Our target is a bacterial protein containing a MoaD-related C-terminal domain, a family associated with molybdopterin cofactor biosynthesis. The sequence may cover just one domain.

The target sequence: MCYQSEEVHAIPLWLLREYLKDLGGTADDEHTVVGEGWTAKLIQLRPKEVGSLRVGQVKVAFSGRSEAISQLRTQFHKKTIRAGA

The starting minibinder, 68 residues long: SYLVDRLTAALGDPSKSKKDIVKEVVSIFEEYGYDIEVAYGMSDADAVKSYNVLKILAARLNDALNAQ

The site has three parts: the target's V50 to G56 segment, its loop from A10 to P12, and a helix running through I81 into a tail at A83 to A85. The binder lays a short strand along the first segment, with its third helix alongside. From here on, residues belong to the binder unless I call them the target's. Every structure and outcome you will see is computed, with nothing measured.

## Round 1: Y34W/L54W

We begin with two tryptophans. Y34, in the loop before the strand, hydrogen-bonds to the backbone of target T80 and I81, while L54, in helix 3, rests against target L53.

The pair is predicted to be severely deleterious. The variant cannot be placed reliably on the target, perhaps because one or both rings are too large.

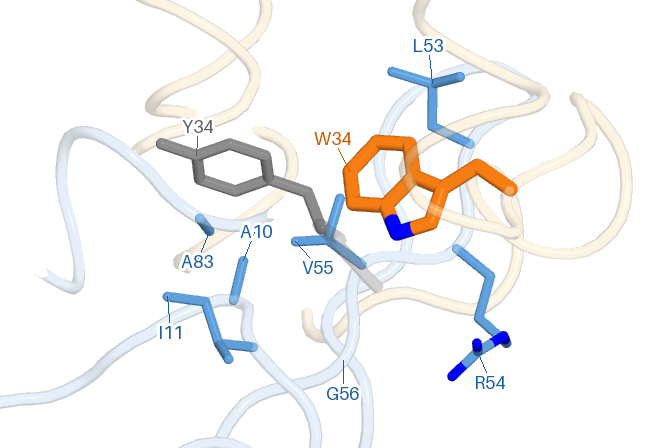
Y34W laid onto the earlier pose near target A10, I11 and A83, with the old side chain gray, the new one orange and target residues blue. These views use one predicted model apiece and draw its polar contacts as dashes; only those that persist from model to model count as bonds in the text.

## Round 2: I36V

Back on the starting design, we trim one carbon from I36, a strand residue that lies against target V55.

This underperforms in silico. Valine still reaches target V55, but Y34 loses its hydrogen bond to target I81. A smaller side chain may support this stretch less well.

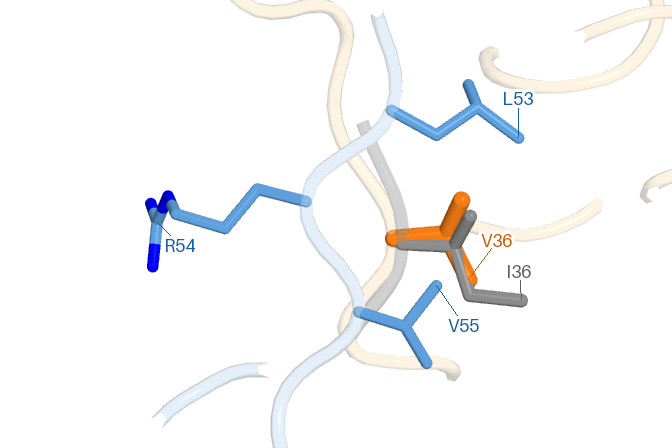
I36V beside target L53, R54 and V55.

## Round 3: L3W

L3 sits in helix 1 and only grazes target I81. Here it becomes tryptophan.

The variant is expected to be a weaker binder. W3 finds no lasting contact, the pose shifts, Y32 leaves target A85, and Y34 loses its bond to target I81. The bulk probably disturbs how the binder sits.

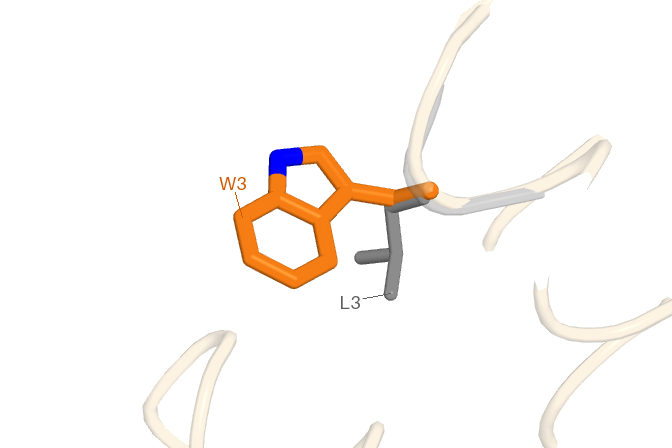
L3W, with the old binder laid onto the new pose and no target residue near enough to draw.

## Round 4: D35Y/S50L

Now two small polar residues grow. In the loop, D35 makes backbone hydrogen bonds with target A10 and G56. In helix 3, S50 hydrogen-bonds to target S52 and touches target L53.

By the score, the result is far inferior. No dependable pose emerges. Crowding at 35 and the missing hydroxyl at 50 are both plausible causes.

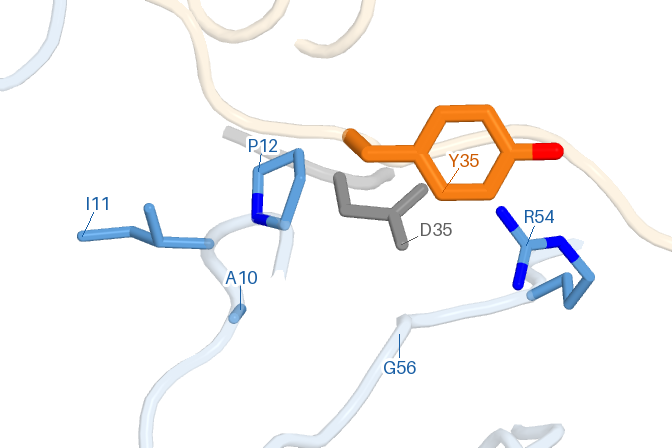
D35Y laid onto the earlier pose, among target A10, I11, P12 and G56.

## Round 5: V53A

The binder's V53, in helix 3, leans on the target's V50 and L53. We shorten it to alanine.

The edit is predicted to be beneficial, and this becomes the running best. Alanine keeps only the contact with target V50, while S50 loses one hydrogen bond to target S52 and Y32 leaves target A85. Those losses do not explain the gain, though a smaller residue might let the helix settle more comfortably.

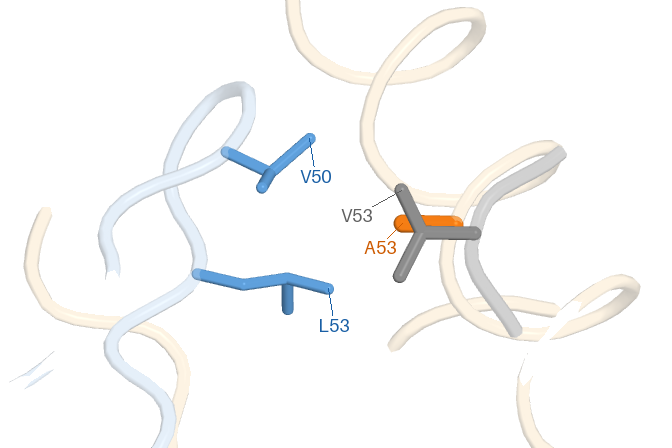
V53A facing target V50 and L53.

## Round 6: E37F/M42V

Carrying A53 forward, we change E37, which pairs its backbone with target R54 and forms a salt bridge to it, and M42, a loop residue brushing target S52.

This variant underperforms badly in silico. With no trustworthy pose to inspect, we cannot separate the effect of the aromatic ring from that of the branched valine.

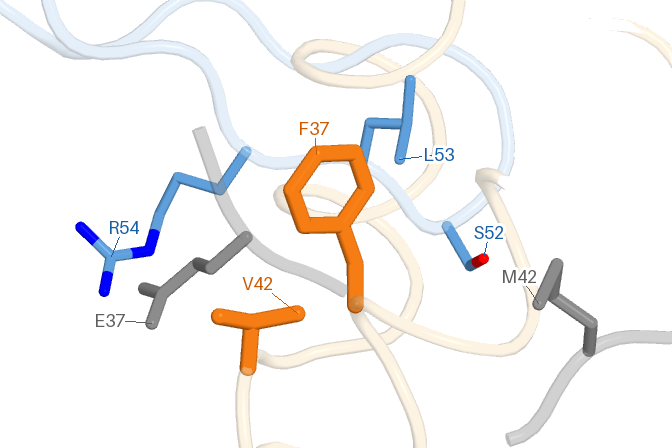
E37F/M42V laid onto the earlier pose, beside target S52, L53 and R54.

## Round 7: Y34L/D35S

These edits shrink two neighbors. Y34 spans target I11 and A83 and bonds to the backbone of target T80 and I81. D35 nestles against target I11, P12 and G56.

The design is inferior to the running best by the score. Serine preserves the backbone bonds at 35, but leucine merely skims target A10. Losing tyrosine's reach and hydroxyl is the likelier cost, although neither edit is isolated.

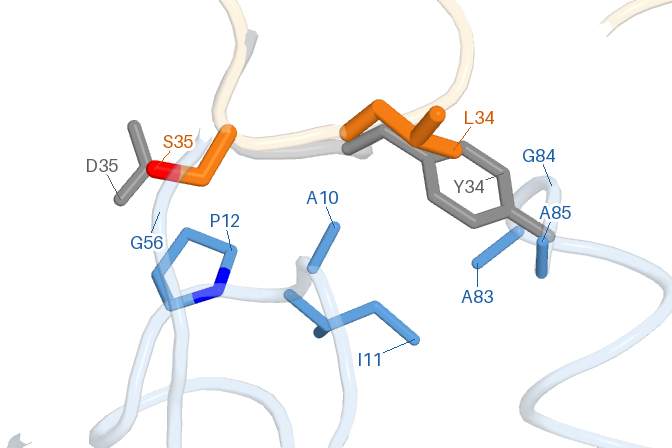
Y34L/D35S with target A10, I11, P12, G56 and A83.

## Round 8: D35T/A39E

Consider the two ends of the strand, where D35 bonds through its backbone to target A10 and G56, and A39 does likewise to target S52.

With threonine and glutamate there, we expect a much weaker binder. Its placement is uncertain. Branching at 35, or a longer, charged side chain at 39, could upset the backbone pairing.

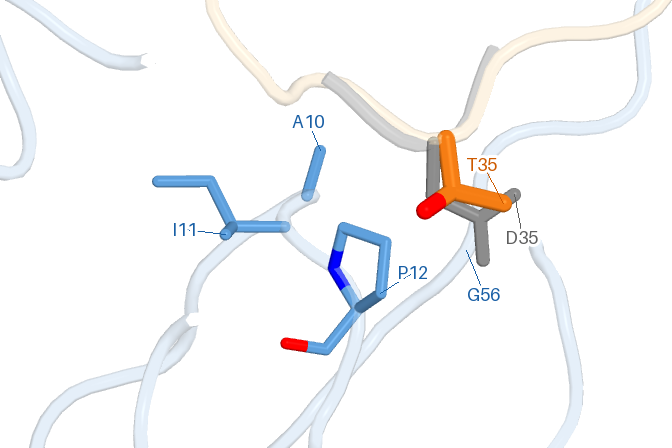
D35T laid onto the earlier pose, near target A10, I11, P12 and G56.

## Round 9: E30Q/L65F

E30, in helix 2, has no regular partner on the target and loses its charge. L65, in helix 3, touches target I81 and becomes aromatic.

The pair outperforms the running best in silico, so both edits stay. Q30 remains off the interface and F65 still meets target I81. Phenylalanine may cover that hydrophobic side chain better, but the charge change could also contribute.

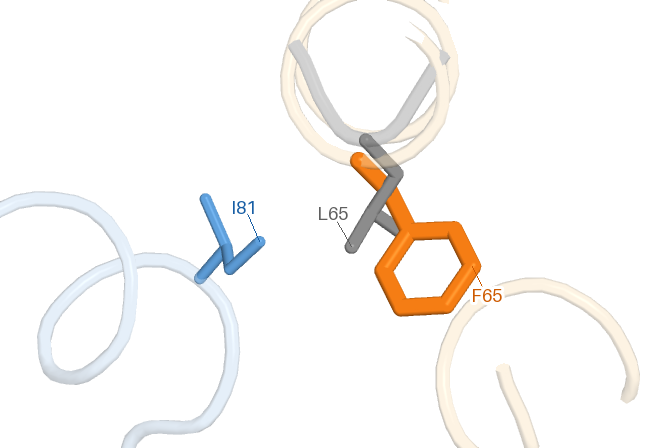
L65F next to target I81.

## Round 10: I36M/L54W

Next we alter two hydrophobic contacts, I36 against target V55 and L54 against target L53.

The prediction is strongly deleterious, and no convincing complex forms. Both variants containing L54W have behaved this way, which suggests limited room at 54, though a flexible methionine may also brace the strand poorly.

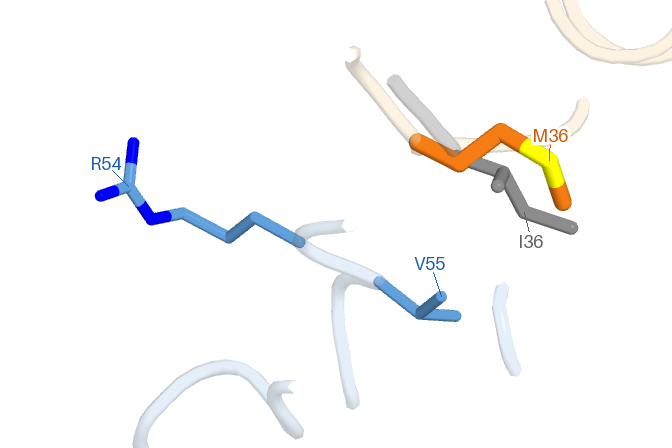
I36M beside target R54 and V55.

## Round 11: E37Y/Q68Y

Tyrosine replaces both E37, the strand partner of target R54, and the terminal Q68, which now rests on target I81.

This design is greatly inferior by the score. Its pose is too uncertain to read contacts from, so this round alone cannot tell us which ring is responsible.

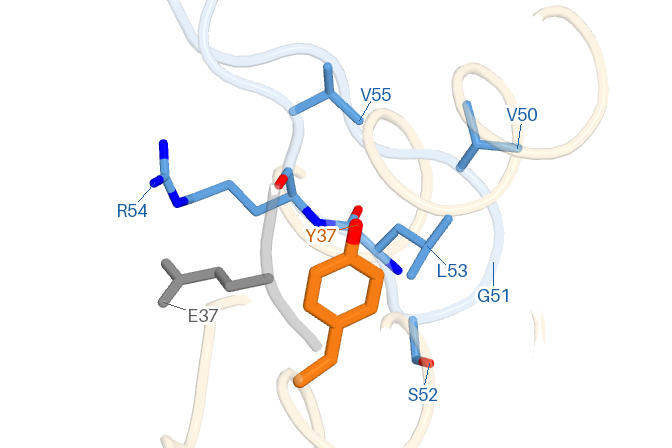
E37Y laid onto the earlier pose, along target V50 to V55.

## Round 12: L57M/F65I

Both of these edits fall in helix 3. L57 makes no consistent target contact, and F65 lies against target I81.

The variant is expected to be a stronger binder and takes over as the running best. M57 reaches target V55, while I65 keeps the contact with target I81. Methionine's longer, unbranched chain plausibly fills a gap, although isoleucine's shape may share the credit.

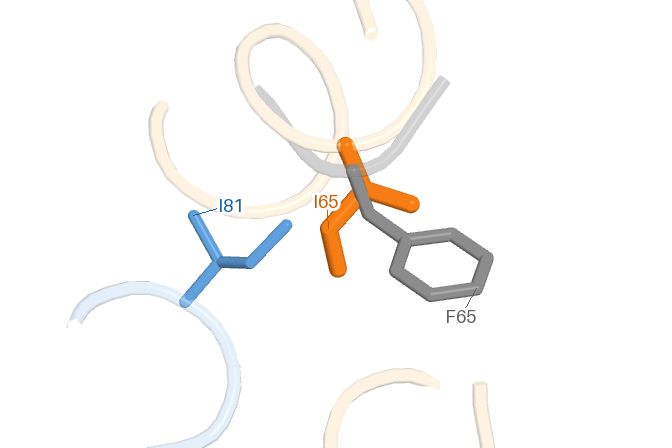
F65I next to target I81.

## Round 13: Y32L/E37D

Y32, in helix 2, makes a backbone hydrogen bond with target G84 and touches target A85. We make it leucine and also shorten E37, opposite target R54.

Together they are predicted to be deleterious. D37 keeps the backbone bond and forms a salt bridge with target R54. L32, however, hardly meets the target's tail, and Y34 loses its hold on target I11, T80 and A83. That loosening seems to outweigh any benefit from the charge pair.

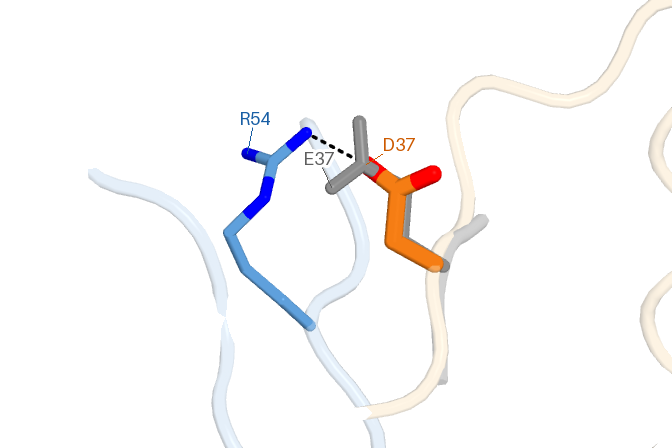
E37D opposite target R54.

## Round 14: Y32L/D35F

Again leucine replaces Y32 at the target's tail, this time with phenylalanine replacing D35, which sits between target A10 and G56.

In silico, the combination underperforms by a wide margin. It yields no reliable pose. Since Y32L allowed one in the previous round, I suspect the ring crowds position 35.

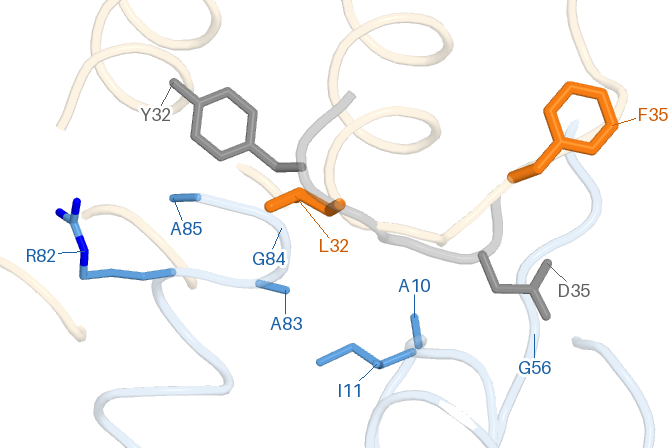
Y32L/D35F laid onto the earlier pose, with target A10, G56, G84 and A85.

## Round 15: E37Y

Now we take E37Y alone. The glutamate lies along target R54 and pairs with its backbone.

The edit is predicted to be neutral, and the running best keeps E37. Tyrosine maintains both interactions, although Y32 lets go of target G84 and A85. Backbone pairing apparently matters more here than charge. That points toward Q68Y, or the combination, in round 11, though the surrounding design has since changed.

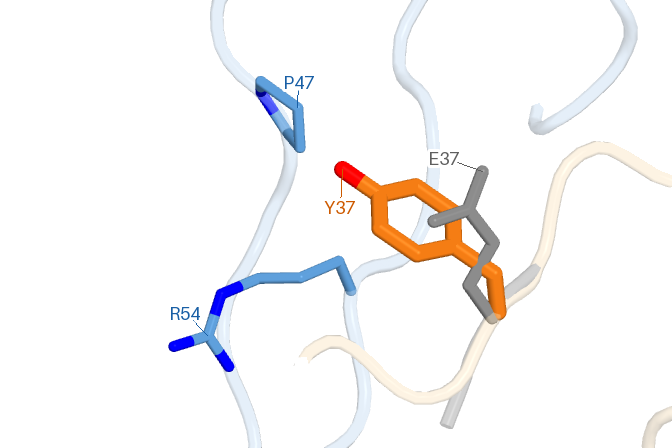
E37Y with target P47 and R54.

## Round 16: Q68K

At the binder's C terminus, Q68 touches target I81. Lysine puts a positive charge there.

The expectation is a weaker binder. K68 has no stable target contact, even as Y34 gains a contact with target A10 and a bond to target I81. Repulsion from the target's K78 and R82 is one possible reason.

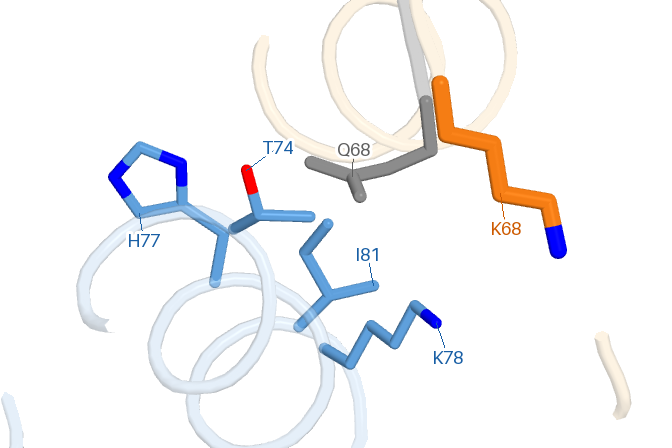
Q68K near target T74, H77, K78 and I81.

## Round 17: E31D/I65L

Here we shorten E31, a helix 2 residue with no persistent target contact, and return I65, on target I81, to leucine.

The score rates this inferior. D31 stays off the interface, L65 still touches target I81, and both Y34 and A64 gain contacts with that residue. The contacts therefore offer no clear explanation. Leucine may fit less snugly, or aspartate, a poorer helix former, may unsettle helix 2.

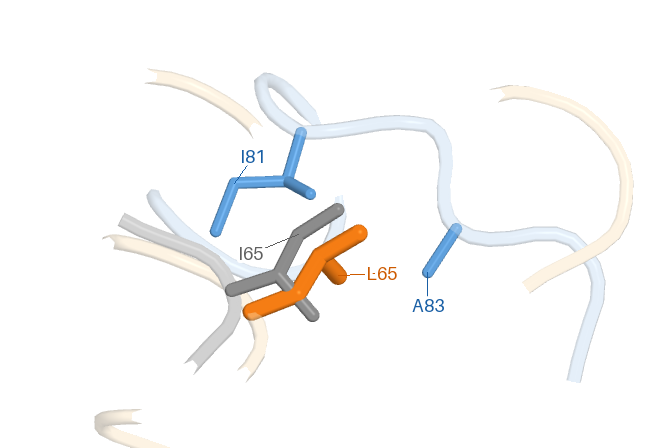
I65L beside target I81 and A83.

## Round 18: A39W/S50L

A39 and S50 both hydrogen-bond to the backbone of target S52. We give each a larger, hydrophobic side chain.

The change is predicted to be highly deleterious. W39 keeps its backbone bond and adds contact with target R54, while L50 touches target L53 but loses the hydrogen bond. Both variants with S50L fare very poorly, suggesting that extra packing cannot replace the serine hydroxyl, though S50L is never tested alone.

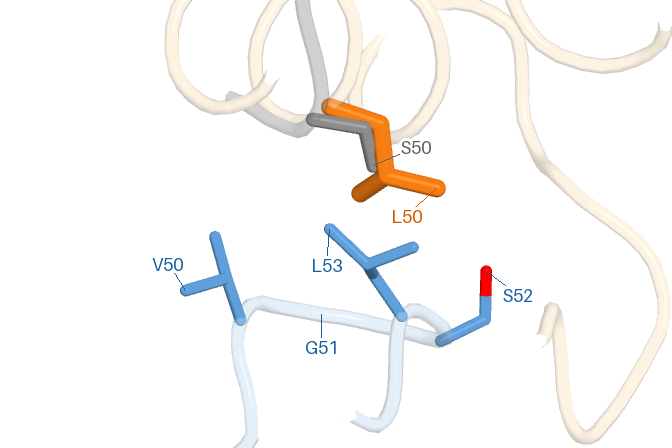
S50L against target V50, G51, S52 and L53.

## What the predictions favor

The best design overall comes from round 12. It carries E30Q/V53A/L57M/L65I and is far superior to the start by the score, with a confidently predicted interface.

Its sequence: SYLVDRLTAALGDPSKSKKDIVKEVVSIFQEYGYDIEVAYGMSDADAVKSYNALKIMAARLNDAINAQ

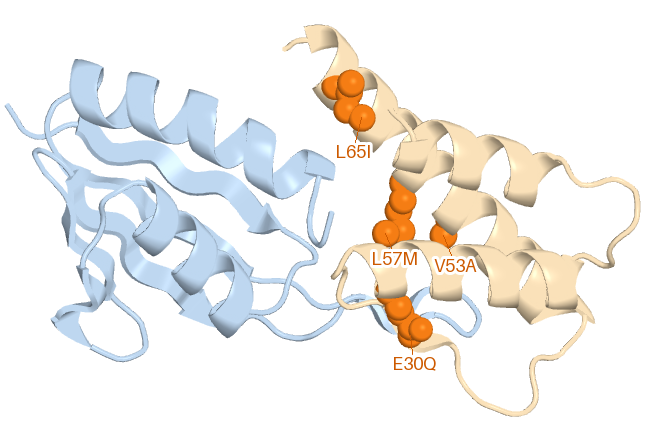
The whole final complex, with the target pale blue, the binder pale orange and side chains that differ from the start as orange spheres.

So what does this target want? The predictions favor backbone pairing, from D35 to target A10 and G56, from E37 to target R54, and from A39 to target S52. Position 37 accepts tyrosine as well as glutamate, while 35 and 39 look best left as aspartate and alanine. Y32 and Y34 hold the target's tail and helix end, and S50 offers a small polar side chain to the backbone of target S52.

Around those bonds, the predictions favor hydrophobic residues of well-matched size: a small A53 at target V50, L54 at target L53, I36 and M57 at target V55, and L61 and I65 at target I81, with a neutral Q68 nearby.

They argue against lysine at 68, tryptophan at 3 and trimming I36. With less certainty, because those edits come in pairs, they also discourage replacing Y32 or Y34 and adding bulk at 35, 39, 50 or 54.